The starting design was an 86-residue minibinder that sat with one of its β-strands paired against a strand of its target, the bacterial protein BH2153. All structures and binding outcomes described here were computed from predicted complexes, and none was measured.

Target sequence: MLKIEMLTVETVGALKPLLLELADYHNQTALNFRGLYPLVCADEKIRTLQRGISAGKTVAAVLAVDHAWKGFCVFSHTDVCGSIDYLYIRQELRGQGAGKMLMQWMLERLERLPLKLLELKVVCGNTEAERFYEHYGFAARTITMAKELK

Starting binder sequence: GKVFEVLELRSDNTDGATYSVKQVRKKVDGKNAYLLRLYVKDKNGKEDLIFAATFSDSDEGKEVPFNVKDTSGNKVYLKVKLKDDN

Structure prediction before any mutation:
């Protein structure tokens, strides 16, 4: 049984295992900078989520499959711009429409806000994610360049 | 309210790690949600969260098994039941 449950300041910390999995997935998928995911540790990411939820600017939800947390999504917004900060599904659920369920759940909520633009980032080389987001009308607008410093 | 009863908790870990279950009850959309968290604690006392699950009031009495991997890749078997606190 699939359920999407909104998270609170008190419950969002339980995303830590999935955040670590997402970082590992990025390290496996990225064309460049493998080994640098995450740049910010999971505990700091959780603190940022807690602050955003408390401020009413961030919404986080988990996908529970037979009770177990197996995916999650996060979006944030300002007065005019929304951001999809995270969308992750464990490998065993891919190809079953779980990503679509989470995307639609977020879009239903974001579309009620007076936003002009939705943005997200895709790890360079993740062509599956690029195609997925293009299906929902996203297109490349800018490119973020990075250089590792020693 | 309701609490988790841990029916089984076992692992193939041979390094002296222990496992603990913690719970949180919250209301989500006006309904009770019972969050189960599974931690691994190494021999030095460091705790890491490795698994989470959510139950509702309608899940009371159901025995639910989980197969989990800890941070070192060890297999952990957890079986729980949500029951009344009395």
């Amino acid at each position: 049984m699939l359920k999407i449950e909104m998270l609170t300041v008190e419950t969002v910390g339980a995303l830590k295992p999935l955040l670590l999995e997402l970082a590992d997935y990025h390290n496996q998928t990225a064309l460049n900078f493998r080994g640098l995911y995450p740049l910010v540790c999971a505990d700091e990411k959780i603190r940022t989520l807690q602050r955003g939820i408390s401020a009413g600017k961030t919404v986080a939800a988990v996908l529970a499959v037979d009770h177990a947390w197996k995916g999650f999504c996060v979006f944030s917004h300002t007065d005019v711009c929304g951001s999809i900060d995270y969308l992750y599904i464990r490998q065993e659920l891919r190809g079953q429409g779980a990503g679509k369920m989470l995307m639609q759940w977020m879009l239903e909520r974001l579309e009620r806000l007076p936003l002009k633009l939705l943005e997200l980032k895709v790890v360079c080389g993740n062509t599956e994610a690029e195609r997925f987001y293009e299906h929902y009308g996203f297109a490349a607008r800018t490119i973020t360049m990075a250089k590792e410093l020693k | 309210g309701k609490v988790f009863e841990v029916l089984e908790l076992r692992s193939d870990n041979t390094d002296g790690a222990t496992y603990s279950v913690k719970q949180v009850r919250k209301k989500v959309d006006g309904k009770n949600a019972y969050l189960l968290r599974l931690y691994v604690k190494d021999k030095n006392g460091k705790e890491d969260l490795i698994f989470a699950a959510t139950f509702s009031d309608s899940d009371e009495g159901k025995e639910v098994p989980f197969n989990v991997k800890d941070t070192s890749g060890n297999k952990v078997y957890l079986k729980v039941k949500l029951k009344d606190d009395n």

On the binder's fourth strand, Ala52 and Thr54 made backbone hydrogen bonds to target Trp69 and His67, respectively. Binder Ala53, Phe55, Asp59, Val64 and Phe66 gathered around that histidine, which lay in a loop, while binder Leu35 and Leu49 rested against a helical stretch of the target carrying Thr11, Ala14 and Pro17.

## Variant 1: K26Q/F66K

Binder Lys26, on strand 2, grazed target Glu10 and Thr11, while Phe66, on strand 5, lay against target His67 and Ala68. Placed in the starting design, K26Q/F66K shifted predicted binding very unfavorably. No reliable pose emerged, but trading an aromatic ring for a charge beside the histidine was the likelier cause.

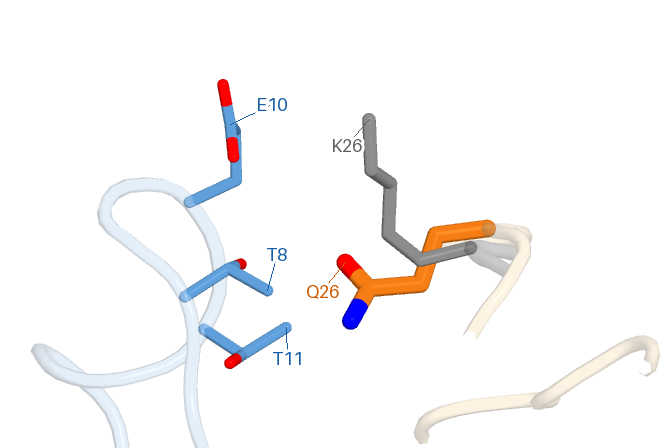
K26Q laid onto the earlier design's pose near target Thr8, Glu10 and Thr11, with the old side chain gray, the new one orange and target residues blue. Only one of the repeated predictions is pictured each time, with dashes for its possible hydrogen bonds; only those that persist from model to model count as bonds in the text.

## Variant 2: A53I/D59N

Binder Ala53, on strand 4, and Asp59, in the following loop, both touched target His67. The model said A53I/D59N greatly weakened the interface, and it could not place the binder with confidence. Isoleucine may have been too bulky beside the paired backbones, though the lost charge could also have mattered.

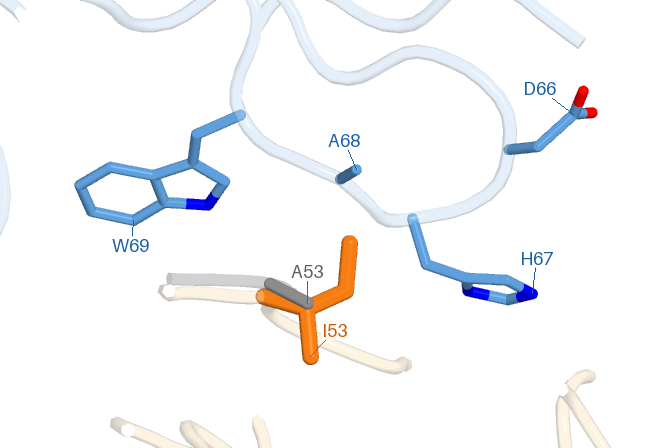
A53I overlaid on the earlier pose, with target residues Asp66 to Trp69.

## Variant 3: I50E/F66N

Binder Ile50, on strand 4, only brushed target Pro17, whereas Phe66 covered target His67 and Ala68. Next to the running best, the I50E/F66N variant was predicted to bind far worse. Its placement was uncertain, plausibly because a small amide could not replace the ring's broad nonpolar surface.

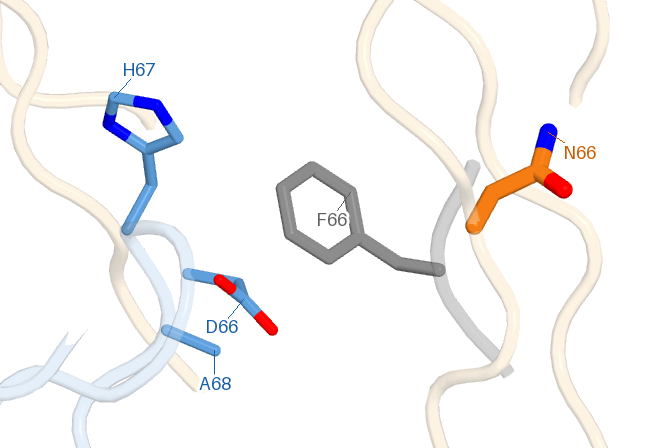
F66N beside target Asp66, His67 and Ala68.

## Variant 4: F51Y/A53K

On the binder's pairing strand, Phe51 leaned on target Ala68 and Ala53 on target His67. The computed binding call for F51Y/A53K was a heavy loss, with no dependable pose. A long, charged lysine may have crowded the histidine, and the tyrosine hydroxyl may have been costly to bury.

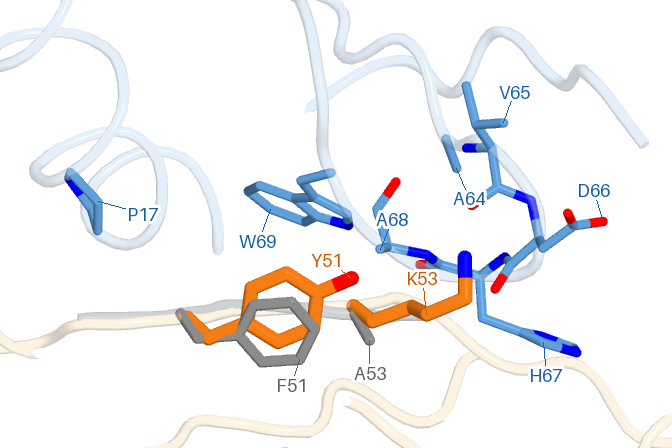
F51Y/A53K set on the earlier pose, with target Pro17 and Ala64 to Trp69.

## Variant 5: R37H/D59L

Binder Arg37, on strand 3, just reached target Ala14, and Asp59 bordered target His67. Comparing R37H/D59L with the running best gave a large predicted advantage to the running best. The new contacts could not be trusted, but a second loss involving Asp59 suggested that a carboxylate suited the histidine's surroundings.

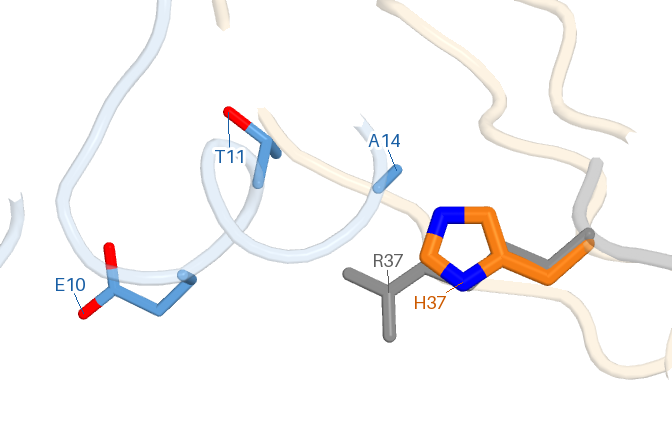
R37H overlaid on the earlier pose near target Glu10, Thr11 and Ala14.

## Variant 6: L49M/D59N

Binder Leu49, on strand 4, rested on target Ala14 and Pro17, and Asp59 on target His67. Following L49M/D59N, the binder was expected to bind much more weakly, and its position became uncertain. Both mutations were conservative, so the charge at 59, the branched shape at 49, or both seemed to matter.

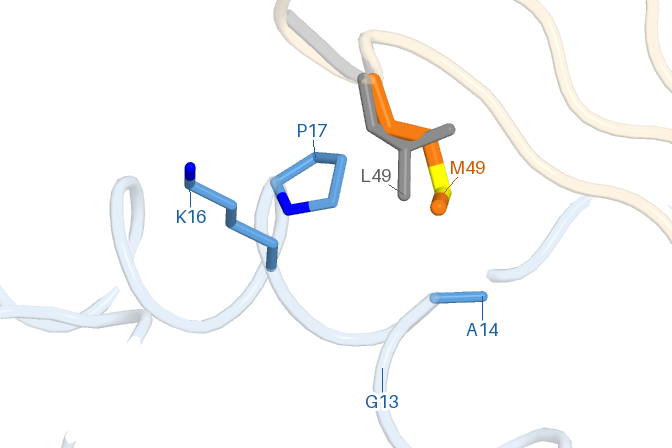
L49M set on the earlier pose beside target Gly13, Ala14, Lys16 and Pro17.

## Variant 7: L35E/S56N

Binder Leu35, on strand 3, nestled among target Thr11, Ala14 and Trp69, while loop residue Ser56 skimmed target Lys3. Introduced into the running best, L35E/S56N moved predicted binding sharply for the worse. No convincing complex formed, probably because a carboxylate would have had to shed its water against a largely nonpolar patch.

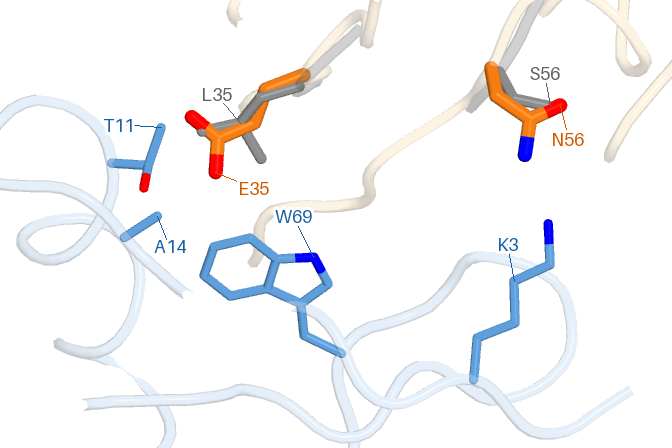
L35E/S56N laid onto the earlier pose, with target Lys3, Thr11, Ala14 and Trp69.

## Variant 8: F51V/F66D

Binder Phe51 and Phe66 both met target Ala68, and Phe66 also met target His67. According to the model, F51V/F66D severely weakened the interface. The pose was unreliable, and I would suspect the removal of two rings that had shielded this stretch of the target from water.

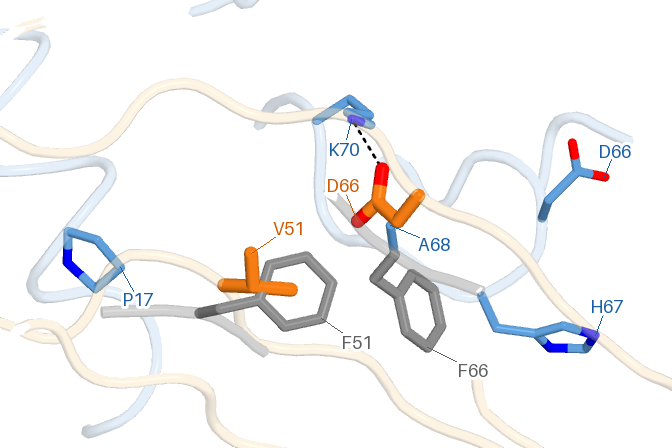
F51V/F66D with target Pro17, Asp66, His67, Ala68 and Lys70.

## Variant 9: A53H/F55T

Binder Ala53 and Phe55 contacted target His67 from the same face of strand 4. Beside the running best, still the starting design, the A53H/F55T variant bound far worse in the prediction. Without a trustworthy pose, I could only infer crowding at 53, lost aromatic packing at 55, or both.

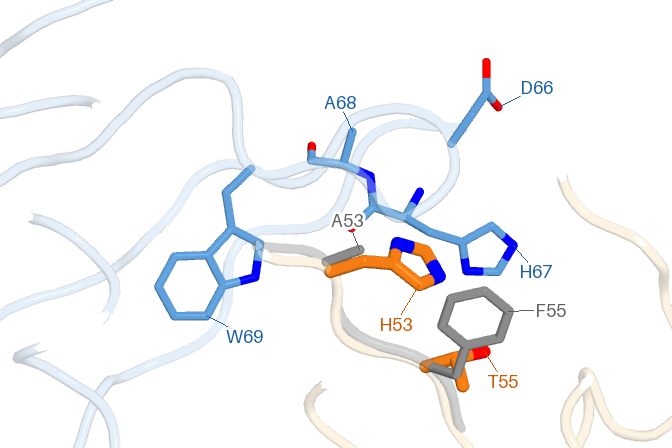
A53H/F55T overlaid on the earlier pose, with target residues Asp66 to Trp69.

## Variant 10: T54S/G61D

Binder Thr54 hydrogen-bonded to target Glu5, Trp69 and His67 and also pressed against Glu5, while binder Gly61, in a loop, had no steady partner on the target. The predicted binding call for T54S/G61D was a gain, and both mutations were carried forward.

Ser54 kept the hydrogen bonds but no longer packed against Glu5, and Asp61 made no lasting target contact. Dropping the methyl group may have eased the fit beside the carboxylate, but the contacts did not clearly explain the gain or assign it to either mutation.

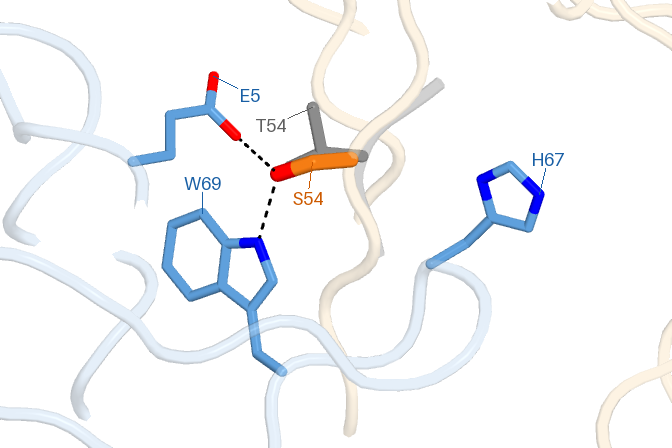
T54S with target Glu5, His67 and Trp69.

## Variant 11: F51L/F55A

In the new running best, binder Phe51 still lay on target Ala68 and Phe55 on target His67. F51L/F55A against the running best came out, by computation, heavily in favor of the running best. No secure pose was found. Both replacements were nonpolar, which suggested that size or ring shape mattered at one or both sites.

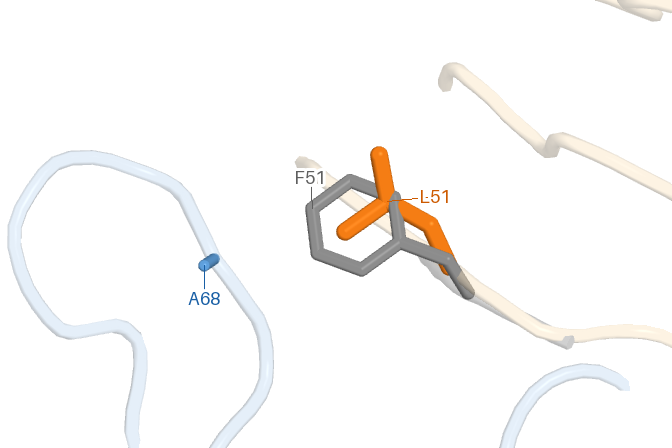
F51L set on the earlier pose beside target Ala68.

## Variant 12: L35K/L49V

Binder Leu35 touched target Thr11, Ala14 and Trp69, and Leu49 touched target Ala14 and Pro17. After L35K/L49V, the modelled binder held the target far more weakly and had no well-defined placement. As with glutamate earlier, a charge at 35 probably suited this patch poorly, and valine may have fallen short of the helix.

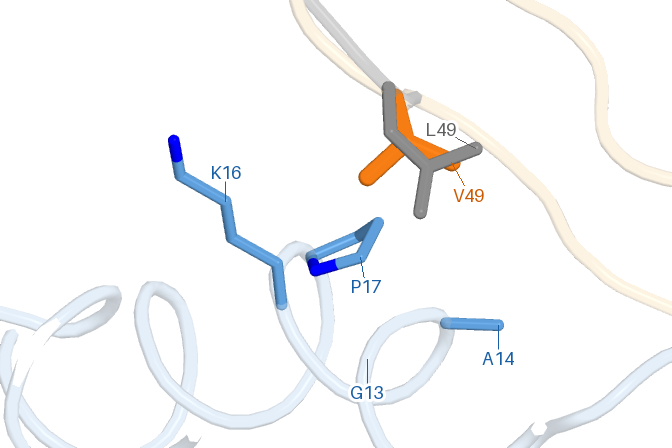
L49V laid onto the earlier pose near target Gly13, Ala14, Lys16 and Pro17.

## Variant 13: V24L/L49I

Binder Val24, on strand 2, scarcely reached target Thr11, while Leu49 sat on target Ala14 and Pro17. Placed in the running best, V24L/L49I shifted predicted binding favorably, and both mutations were kept.

Leu24 now lay against target Glu10, and Ile49 added target Lys16 to the old contacts. Binder Asp48 gained a salt bridge to Lys16, while binder Lys26 lost one to Glu10. Longer reach at 24 and different branching at 49 may together have seated the sheet better on the helix.

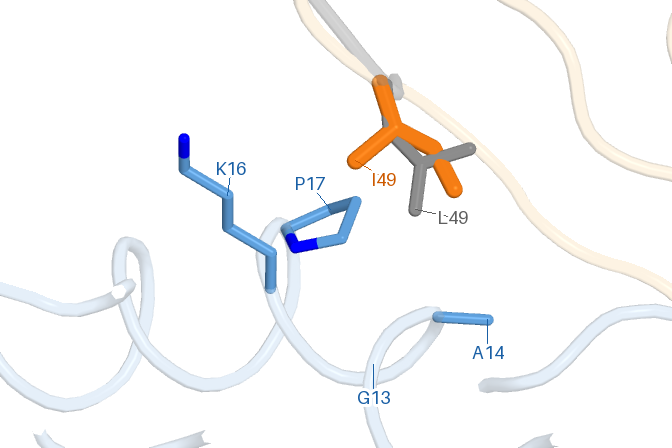
L49I beside target Gly13, Ala14, Lys16 and Pro17.

## Variant 14: L24Y/S54H

Binder Leu24 contacted target Glu10, and Ser54 hydrogen-bonded to target Glu5, His67 and Trp69. The model indicated that L24Y/S54H greatly weakened the interface.

Tyr24 made no steady target contact. His54 retained the bonds to His67 and Trp69 but pressed on Glu5 without hydrogen-bonding to it. These losses apparently outweighed a new hydrogen bond from binder Arg37 to the backbone of target Glu10.

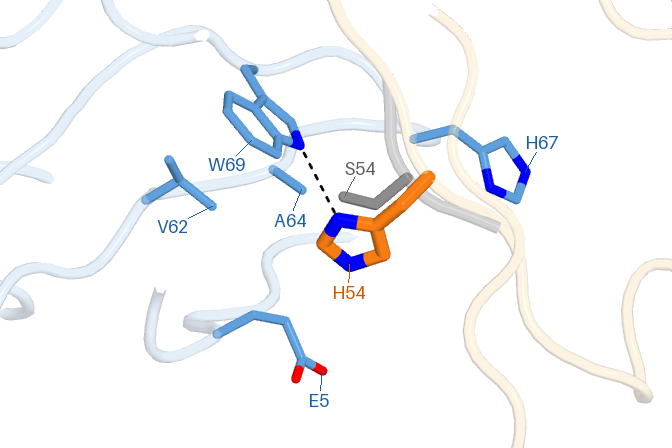
S54H with target Glu5, Val62, Ala64, His67 and Trp69.

## Variant 15: K26Y/V28N

On the binder's second strand, Lys26 by now lay against target Thr8 and Thr11, while Val28 had no consistent target contact. The computed call for K26Y/V28N was a gain in binding, and this variant became the running best.

Tyr26 kept the Thr11 contact and both packed against and hydrogen-bonded to target Glu5, which Asn28 also touched. A ring tipped with a hydroxyl plausibly suited a site offering both packing surface and a carboxylate, although either mutation could have contributed.

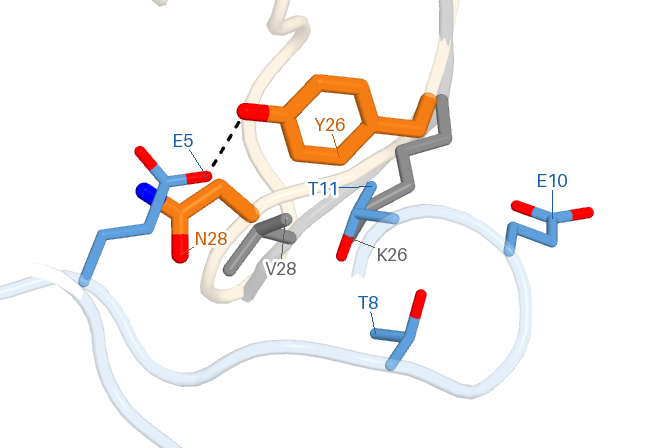
K26Y/V28N with target Glu5, Thr8, Glu10 and Thr11.

## Variant 16: Y26T/A53T

Binder Tyr26 spanned target Glu5 and Thr11, and Ala53 sat against target His67. Between Y26T/A53T and the running best, the predicted advantage went overwhelmingly to the running best. The variant had no reliable pose. Threonine was probably too short at 26 to reach Glu5 and, like the other replacements at 53, may have been too large there.

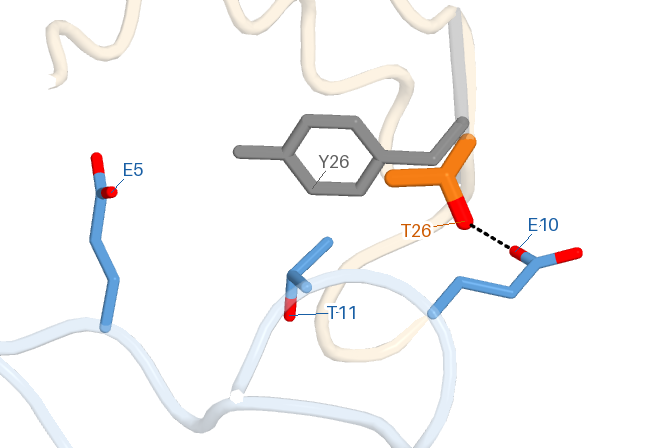
Y26T near target Glu5, Glu10 and Thr11.

## Variant 17: I49L/S54D

Binder Ile49 covered target Ala14, Lys16 and Pro17, and Ser54 bonded to target Glu5, His67 and Trp69. Following I49L/S54D, the binder was predicted to bind much more weakly.

Leu49 lost the Lys16 contact. Asp54 kept its bonds to His67 and Trp69 and leaned on the tryptophan, but lost the bond to Glu5. Binder Tyr26 also let go of Glu5, while binder Asn28 exchanged packing on it for a hydrogen bond. Repulsion between the two carboxylates was a likely cause, though the reversal at 49 may have shared the blame.

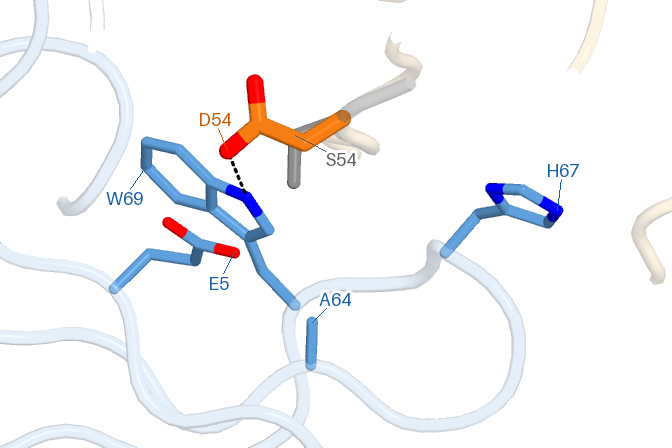
S54D with target Glu5, Ala64, His67 and Trp69.

## What the target wants from a binder

The best design overall was variant 15, carrying V24L/K26Y/V28N/L49I/T54S/G61D. Its interface was modelled with confidence, and its predicted binding was far better than that of the starting design.

Final binder sequence: GKVFEVLELRSDNTDGATYSVKQLRYKNDGKNAYLLRLYVKDKNGKEDIIFAASFSDSDEDKEVPFNVKDTSGNKVYLKVKLKDDN

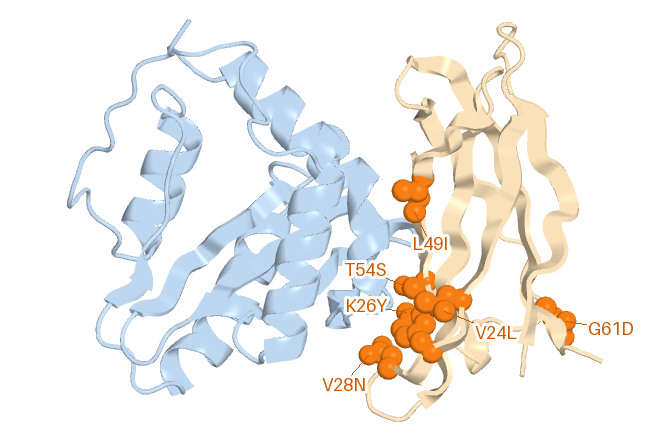
The whole final complex, with the target pale blue, the binder pale orange and the side chains that differ from the start as orange spheres.

Because mutations always came in pairs, preferences at single positions remain inferences. The predictions favored a binder strand paired through positions 52 and 54 with target Trp69 and His67. Around target His67 and Ala68, they favored keeping binder phenylalanines at 51, 55 and 66, a small alanine at 53, aspartate at 59 and the untested valine at 64.

Along the target's helix and the adjoining loop, they favored branched nonpolar side chains, namely binder Leu24, Leu35 and Ile49, with Asp48 meeting target Lys16. Around target Glu5, they favored neutral polar groups, supplied by binder Ser54, Tyr26 and Asn28. They argued against a charge at binder position 35, anything larger than alanine at 53, a bulky or acidic residue at 54, loss of the acid at 59, and replacement of the three phenylalanines.